Side-chain replacements in a minibinder against a GCN5-related N-acetyltransferase

The surface covered by the binder comprised one face of a helix, parts of nearby strands and several loops on the target, a GCN5-related N-acetyltransferase from Caballeronia choica. All structures and outcomes described here were computational predictions, not laboratory measurements.

Target sequence: MEIKQDSRLVDVRIIRLLEEHVAEMKSITPPESKHALDLDGLRVPEISFWAVWDADNVAGCGAIRELDQNHVELKSMRTASAYQGRGVASRLLRHIVARCREKGYQRISLETGAMDFFIPARRLYAKFGFTECSPFADYRADPNSVFMTMTLS

Starting sequence of the 94-residue binder: MEKFIKFLERQLKGYSEEEMRREIRRELEKFSDEELERIFEEALERLRKRFFHNWADMFKMLLYLKVLLEIADELEERRRRRGGGGGKDESPES

A model of the two together, with the target as the first chain:
């Protein structure tokens, strides 16, 4: 498998994986939770996006957005259904953390679900050294959300 | 082109995923290849701007992703039609 950064998001195979991801998140997220997030106007943070390729198949993806010069947020971690349980998420997260260290970021944080569906994700992040934290950036506390963070370096 | 994406945002609110796909596909039929490419670029730009933890806009993100996918499929279908029913046709440079 090969991990490639993708700044264009034009490949239909990547767009399909993202569409499946957003559709699933929309179907399992309660409407009231959608109103818990606070937005700081229309800002366009720098996004870095990666896909994991197995020949012509997209096995997974993940992204970071820069919150400030020392802190990034991990977003949109997804493993394709056919690739579940094959270490794709671990491999990608290791790669992303290494890239964040190279760029001099000091902290990486994430929001994930509190529901049982998200237990495997929370376990993965805990294994990498993420610990639970208070909401960061423009997030607010939400009973359906768990916030986790990890210091880099 | 801004008007088309905003029109879809209003019209497709509350639609099921299959209903969204069908209506997007139907609406795209009236555009030229060049217009579809411009709509693709606009939807992509909107997706990039929304690519953060904003749950309030999951409908819009899903809509933009579906527009991108339907345009790609429609352009592929148009290429097949121009190829005349049997062969794959790669457009020659001209």
């Amino acid at each position: 498998m090969e991990i490639k950064q993708d700044s264009r998001l034009v490949d239909v195979r990547i767009i399909r994986l993202l569409e499946e991801h957003v559709a699933e998140m929309k179907s399992i997220t309660p409407p009231e939770s959608k109103h818990a997030l606070d937005l700081d106007g229309l800002r366009v943070p720098e996004i870095s996006f990666w896909a994991v390729w197995d020949a012509d198949n997209v096995a997974g993806c993940g992204a970071i957005r820069e919150l400030d010069q020392n802190h990034v947020e991990l977003k949109s971690m997804r493993t394709a259904s056919a690739y579940q349980g094959r270490g794709v998420a671990s491999r990608l997260l290791r790669h992303i953390v290494a890239r964040c260290r190279e760029k001099g970021y000091q902290r990486i944080s994430l929001e994930t679900g509190a529901m049982d569906f998200f237990i495997p994700a929370r376990r993965l992040y805990a294994k990498f050294g993420f610990t639970e934290c208070s909401p960061f950036a423009d997030y607010r506390a939400d009973p359906n959300s768990v916030f986790m963070t990890m210091t880099l370096s | 082109m801004e008007k088309f994406i905003k029109f879809l945002e209003r019209q497709l609110k509350g639609y099921s995923e299959e209903e969204m796909r069908r209506e997007i596909r139907r609406e795209l039929e009236k555009f030229s290849d060049e217009e579809l490419e411009r709509i693709f670029e606009e939807a992509l730009e909107r997706l990039r701007k929304r690519f953060f933890h904003n749950w309030a806009d999951m409908f819009k993100m899903l809509l933009y992703l579906k527009v991108l996918l339907e345009i790609a499929d429609e352009l592929e279908e148009r290429r097949r039609r121009r190829g005349g029913g049997g062969g794959k046709d790669e457009s020659p440079e001209s």

Initially, the binder's fourth helix lay along the target helix spanning Ile15 to Lys26, its third helix met target Arg8, Leu9 and Val44, and the loop between them reached the strands. Each trial modified the best design so far, called the reference, and was compared with it.

The first trial, L44F+K66N, moved predicted binding sharply downward. In the binder's third helix Leu44 had rested on target Leu9, and in the fourth Lys66 had formed a salt bridge with target Glu19. Phenylalanine adds bulk and asparagine removes the charge, but no reliable pose emerged, and their effects could not be separated.

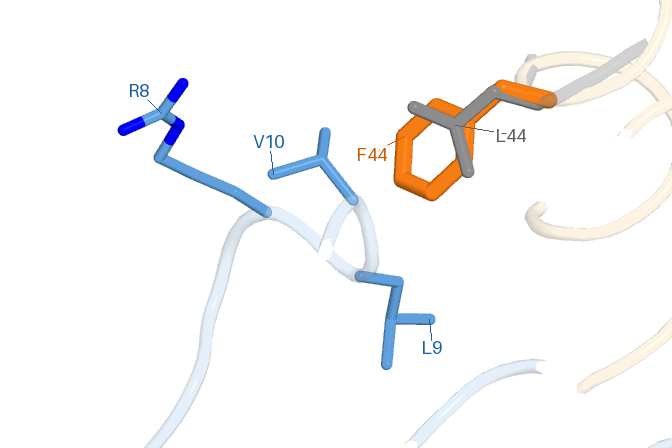
L44F overlaid on the earlier pose near target Arg8, Leu9 and Val10, with the old side chain gray, the new one orange and target residues blue. Here and below, any dashes link polar atoms that lie close in one sampled model; the text follows the consensus of the predictions, so the two can differ.

For predicted binding, K49I+L65K was very harmful. Binder Lys49, in the third helix, had touched target Val44, while Leu65, in the fourth, had sat against target Leu18, Glu19 and Val22. The variant had no dependable placement. A charge beside two hydrophobic side chains may have been costly, although K49I could also have contributed.

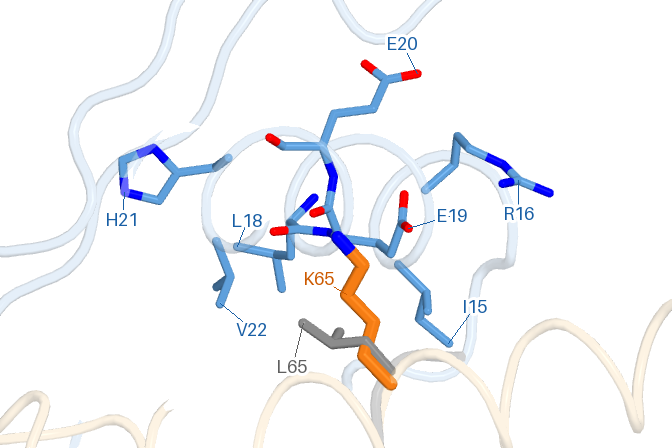
L65K overlaid on the earlier pose near target Leu18, Glu19 and Val22.

The L69W variant was predicted to bind far worse. Leu69, on the binder's fourth helix, had fitted against target Ile15, Arg16 and Glu19. With tryptophan the complex could not be modelled confidently, suggesting that the broad, rigid ring was difficult to accommodate between the two helices.

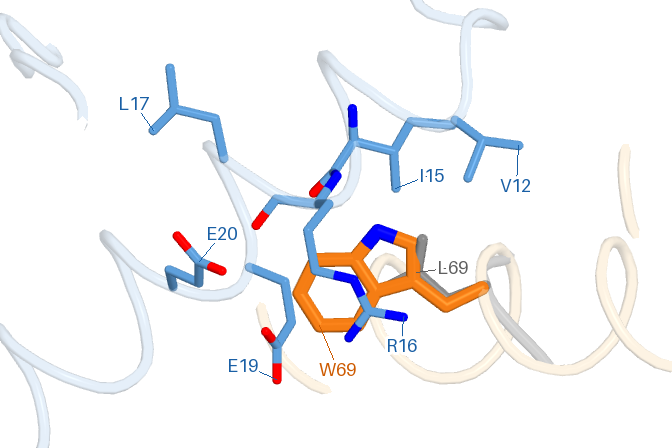
L69W overlaid on the earlier pose near target Ile15, Arg16 and Glu19.

N54Q+L62R left the binder much less sticky in the prediction. Binder loop residue Asn54 had only grazed target Leu37, whereas Leu62, in the fourth helix, had lain against target Glu19 and Ala23. Arginine might in principle pair with that glutamate, but no credible pose supported this, and neither replacement was tested alone.

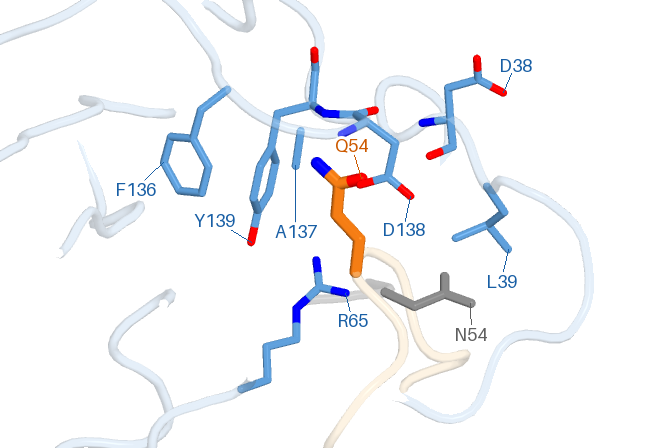
N54Q overlaid on the earlier pose near target Leu39, Asp138 and Tyr139.

With E17G+L68I, predicted binding stayed about level, and the reference was kept. Glycine removed a like-charge pairing between Glu17, in the binder's second helix, and target Glu19. In the fourth helix, Ile68 touched target Ile15 as leucine had. Elsewhere, binder Arg50 gained packing on target Leu39, while binder Leu44 and Arg48 lost theirs on target Leu9 and Arg8, so gains and losses may have cancelled.

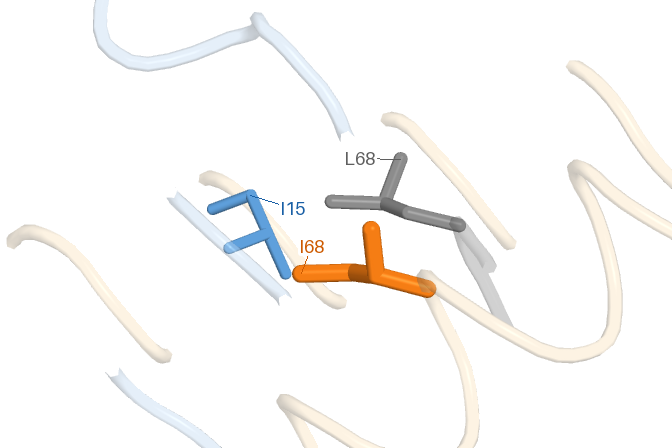
L68I beside target Ile15.

The replacement F52P was strongly detrimental to predicted binding. Phe52, in the binder's loop, had leaned on target Arg65 and made a backbone hydrogen bond to target Lys75. Proline lacks the aromatic ring, restricts the backbone and has no amide hydrogen to donate. Any of these could explain why no convincing pose remained.

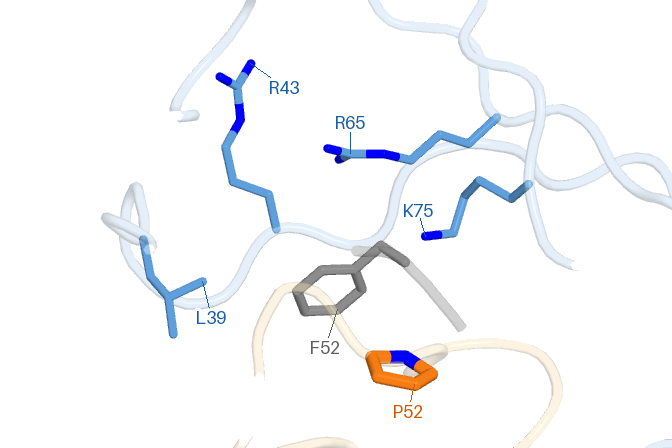
F52P overlaid on the earlier pose near target Arg65 and Lys75.

For the F59Y+L65F variant, the modelled interface bound worse. Both sites lay in the binder's fourth helix, where Phe59 had just brushed target Lys26 and Leu65 had engaged target Leu18, Glu19 and Val22. The new pose was uncertain. Phenylalanine kept position 65 hydrophobic, so shape may have mattered there, though the hydroxyl added at position 59 could not be excluded.

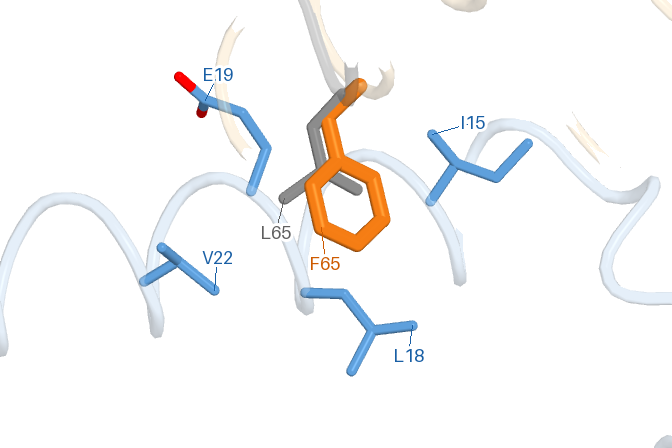
L65F among target Ile15, Leu18, Glu19 and Val22.

E17D+L65Y was predicted to make the binder far less adherent. Aspartate retained the negative charge that binder Glu17 had held near target Glu19, and tyrosine replaced the leucine facing target Leu18 and Val22. No trustworthy pose resulted. Lysine, phenylalanine and tyrosine at binder position 65 had all accompanied losses, suggesting a preference for leucine, although each came with a second replacement.

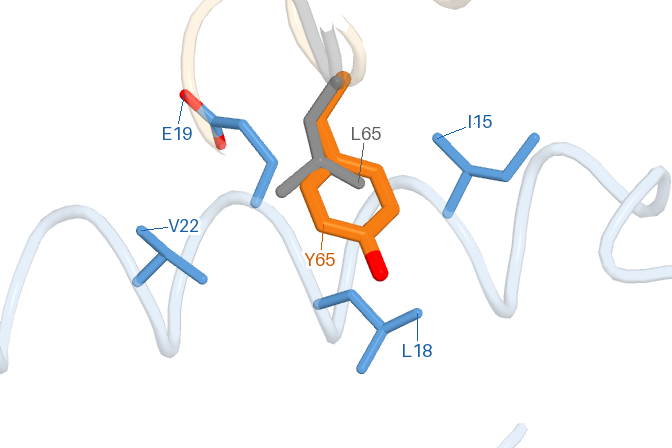
L65Y overlaid on the earlier pose near target Leu18, Glu19 and Val22.

The next trial, L62Y, shifted predicted binding downward. The packing of binder Leu62 on target Glu19 and Ala23 gave way to a poorly defined complex. Tyrosine, like the arginine tried earlier, is longer and more polar than leucine, so this site probably suited a compact nonpolar side chain.

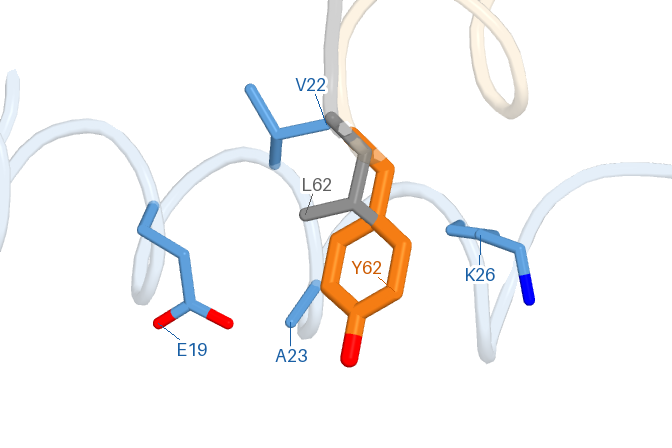
L62Y near target Glu19, Val22, Ala23 and Lys26.

For predicted binding, M58D was highly beneficial, and the variant became the reference. Met58, early in the binder's fourth helix, had pressed against target Met25, Lys26 and Thr29, whereas aspartate only skimmed target Val22 and Lys26. The pose shifted, adding packing of binder Arg48, Phe52 and Lys66 on target Ile47, Ile64 and Glu19, respectively. The shorter side chain may have let the binder settle differently. Its negative charge could also suit the nearby lysine and the start of a helix, although no salt bridge was seen.

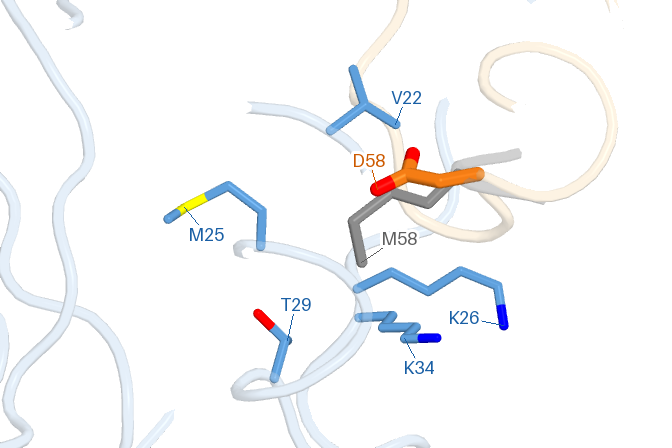
M58D near target Val22, Met25, Lys26 and Thr29.

The L44I variant, built on the M58D design, was expected to bind worse. Binder Leu44 had touched target Leu9, but isoleucine met target Val10 instead. The binder's loop contacts changed too: Phe51 left target Phe49 and Ala63 and gained target Val22, while Phe52 picked up target Phe49 and Ser76. Branching closer to the backbone may have disturbed the seating of the third helix.

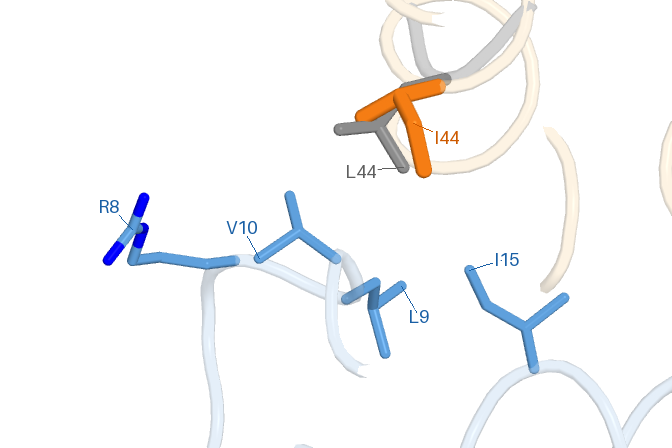
L44I near target Arg8, Leu9 and Val10.

H53M reduced the binder's modelled stickiness. In the reference, binder loop residue His53 rested on target Leu37. Methionine reached target Leu39 instead, and the hydrogen bond from binder Arg48 to the backbone of target Arg8 disappeared. The flexible chain perhaps held the loop less well than the polar ring had.

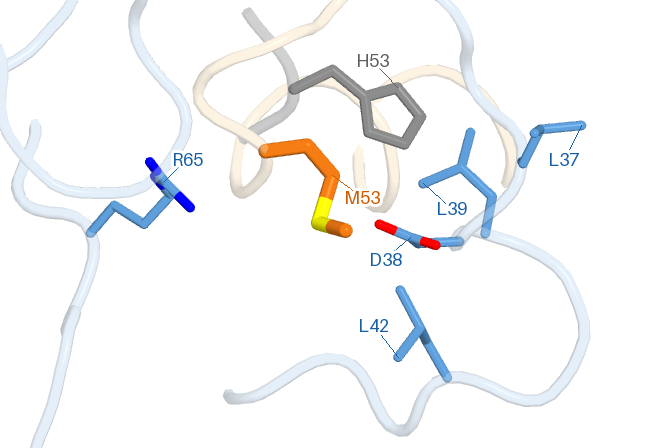
H53M near target Leu37, Leu39 and Leu42.

Under L69F, predicted binding fell steeply. Binder Leu69 had still been in contact with target Ile15, Arg16 and Glu19, and phenylalanine left no well-supported pose. Together with the tryptophan result, this suggested that aromatic rings fitted this site poorly despite being hydrophobic.

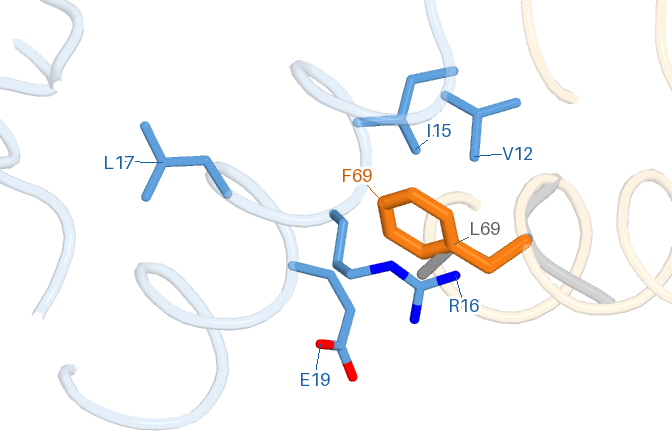
L69F overlaid on the earlier pose near target Ile15, Arg16 and Glu19.

N54H+W55K proved beneficial for predicted binding, and both loop replacements joined M58D in the reference. Binder Asn54 had touched target Tyr139; histidine kept that contact, and also packed against and hydrogen-bonded to target Asp138. Binder Trp55 had lain on target His21 and Val22, whereas lysine turned to target Leu37, close to the like charge of target Arg140. Binder Arg50 gained a salt bridge with target Asp40, while binder Phe51 lost target Phe49 and Ala63. The new polar bonds plausibly outweighed the costs, but neither replacement could be credited alone.

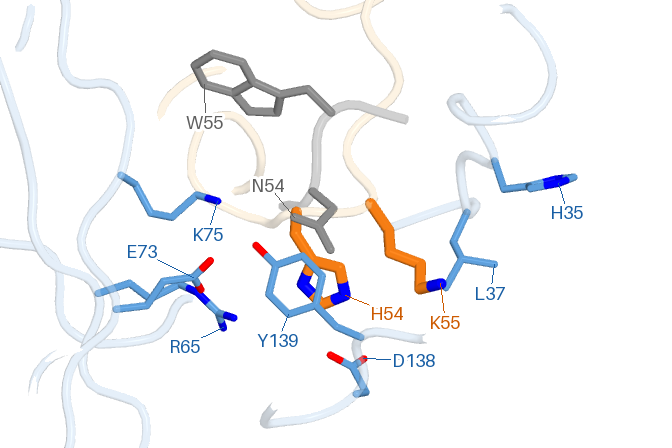
N54H+W55K near target Leu37, Asp138 and Tyr139.

The K60Y+D89Q variant was predicted to bind much worse. Neither Lys60, in the binder's fourth helix, nor Asp89, in its tail, had held a steady target contact. Tyr60 reached target Ala36, while Gln89 stayed clear. Despite some new contacts from the third helix, binder Arg50 lost its salt bridge with target Asp40, and binder Phe51 left target Leu18 and Val22, losses that may have outweighed the gains.

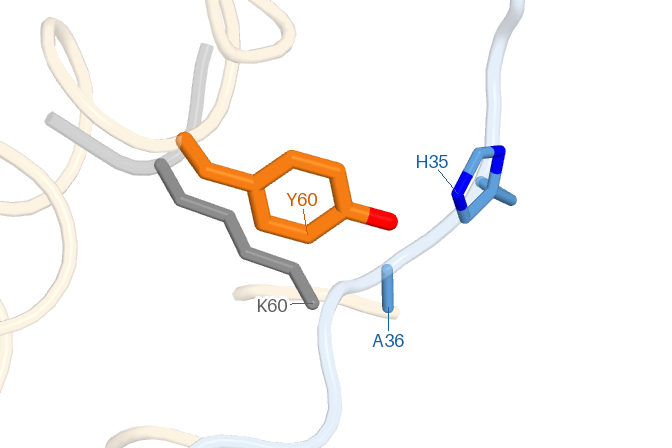
K60Y beside target His35 and Ala36.

K60Y+K66A greatly weakened the binder's computed grip on the target. Tyrosine again replaced the unengaged binder Lys60, and alanine removed the side chain through which binder Lys66 had packed on and formed a salt bridge with target Glu19. The variant could not be placed reliably. Losing that charge pair was a plausible contributor, but was not tested separately.

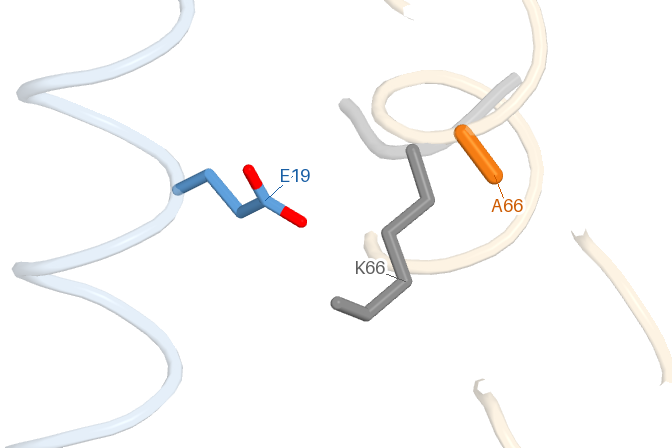
K66A near target Glu19.

For E2K+K60Y, the predicted direction of binding was downward. Both positions had lacked steady target contacts. Lys2, in the binder's first helix, grazed target Asp40, and binder Tyr60 lay on target His35 and Ala36, hydrogen-bonding to the latter's backbone. The pose moved, and binder Arg50 lost both target Leu39 and Asp40. Reaching this target loop with tyrosine may have pulled the binder from a better arrangement.

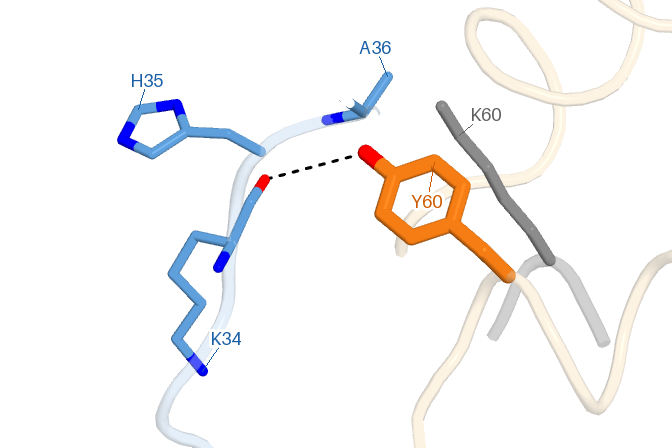
K60Y near target Lys34, His35 and Ala36.

D89Q alone was essentially inconsequential for predicted binding, and the reference was unchanged. Neither side chain at this binder tail position engaged the target steadily, though binder Lys66 lost its packing on target Glu19. The result pointed to K60Y as the likely cause of the large loss with K60Y+D89Q, consistent with the decline in all three Tyr60 variants.

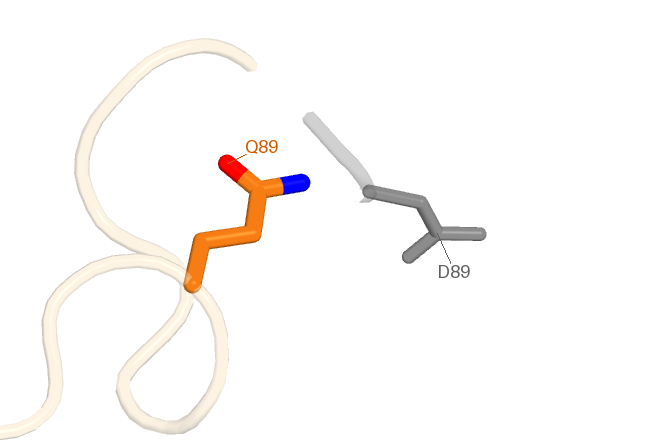
D89Q with the earlier binder overlaid on the new pose and no target residue near enough to draw.

The best design overall carried N54H+W55K+M58D. It had a confidently modelled interface and was predicted to bind far better than the starting design.

Final sequence: MEKFIKFLERQLKGYSEEEMRREIRRELEKFSDEELERIFEEALERLRKRFFHHKADDFKMLLYLKVLLEIADELEERRRRRGGGGGKDESPES

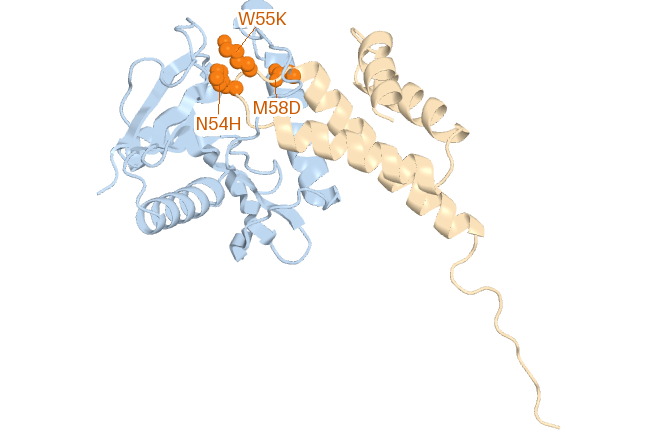
The final complex, with the target pale blue, the binder pale orange and the side chains that differ from the start as orange spheres.

The predictions favored compact aliphatic side chains along the target helix. Binder Leu62, Leu65, Leu68 and Leu69 covered target Val12, Ile15, Leu18, Val22 and Ala23, with binder Lys66 supplying a positive partner for target Glu19. Isoleucine appeared tolerable at binder position 68, but leucine was preferred at position 44, against target Leu9. Near target Lys26, a short, acidic aspartate at binder position 58 was strongly favored over methionine.

In the binder's loop, the favored design placed Phe51 on target Leu18 and Val22, Phe52 on the strand residues Ile47, Phe49 and Ala63 of the target, and His53 on target Leu39 and Leu42. The pair His54 and Lys55 was preferred to asparagine and tryptophan, with the histidine bonding to target Asp138. Binder Arg48 and Arg50 added polar links to the backbone of target Arg8 and to target Asp40.

The predictions argued against aromatic rings at binder positions 62 and 69, proline at 52 and methionine at 53. On evidence from paired replacements only, they also discouraged charged or aromatic residues at 65, removal of the lysine at 66, and tyrosine at 60, even where that tyrosine made new contacts with the target.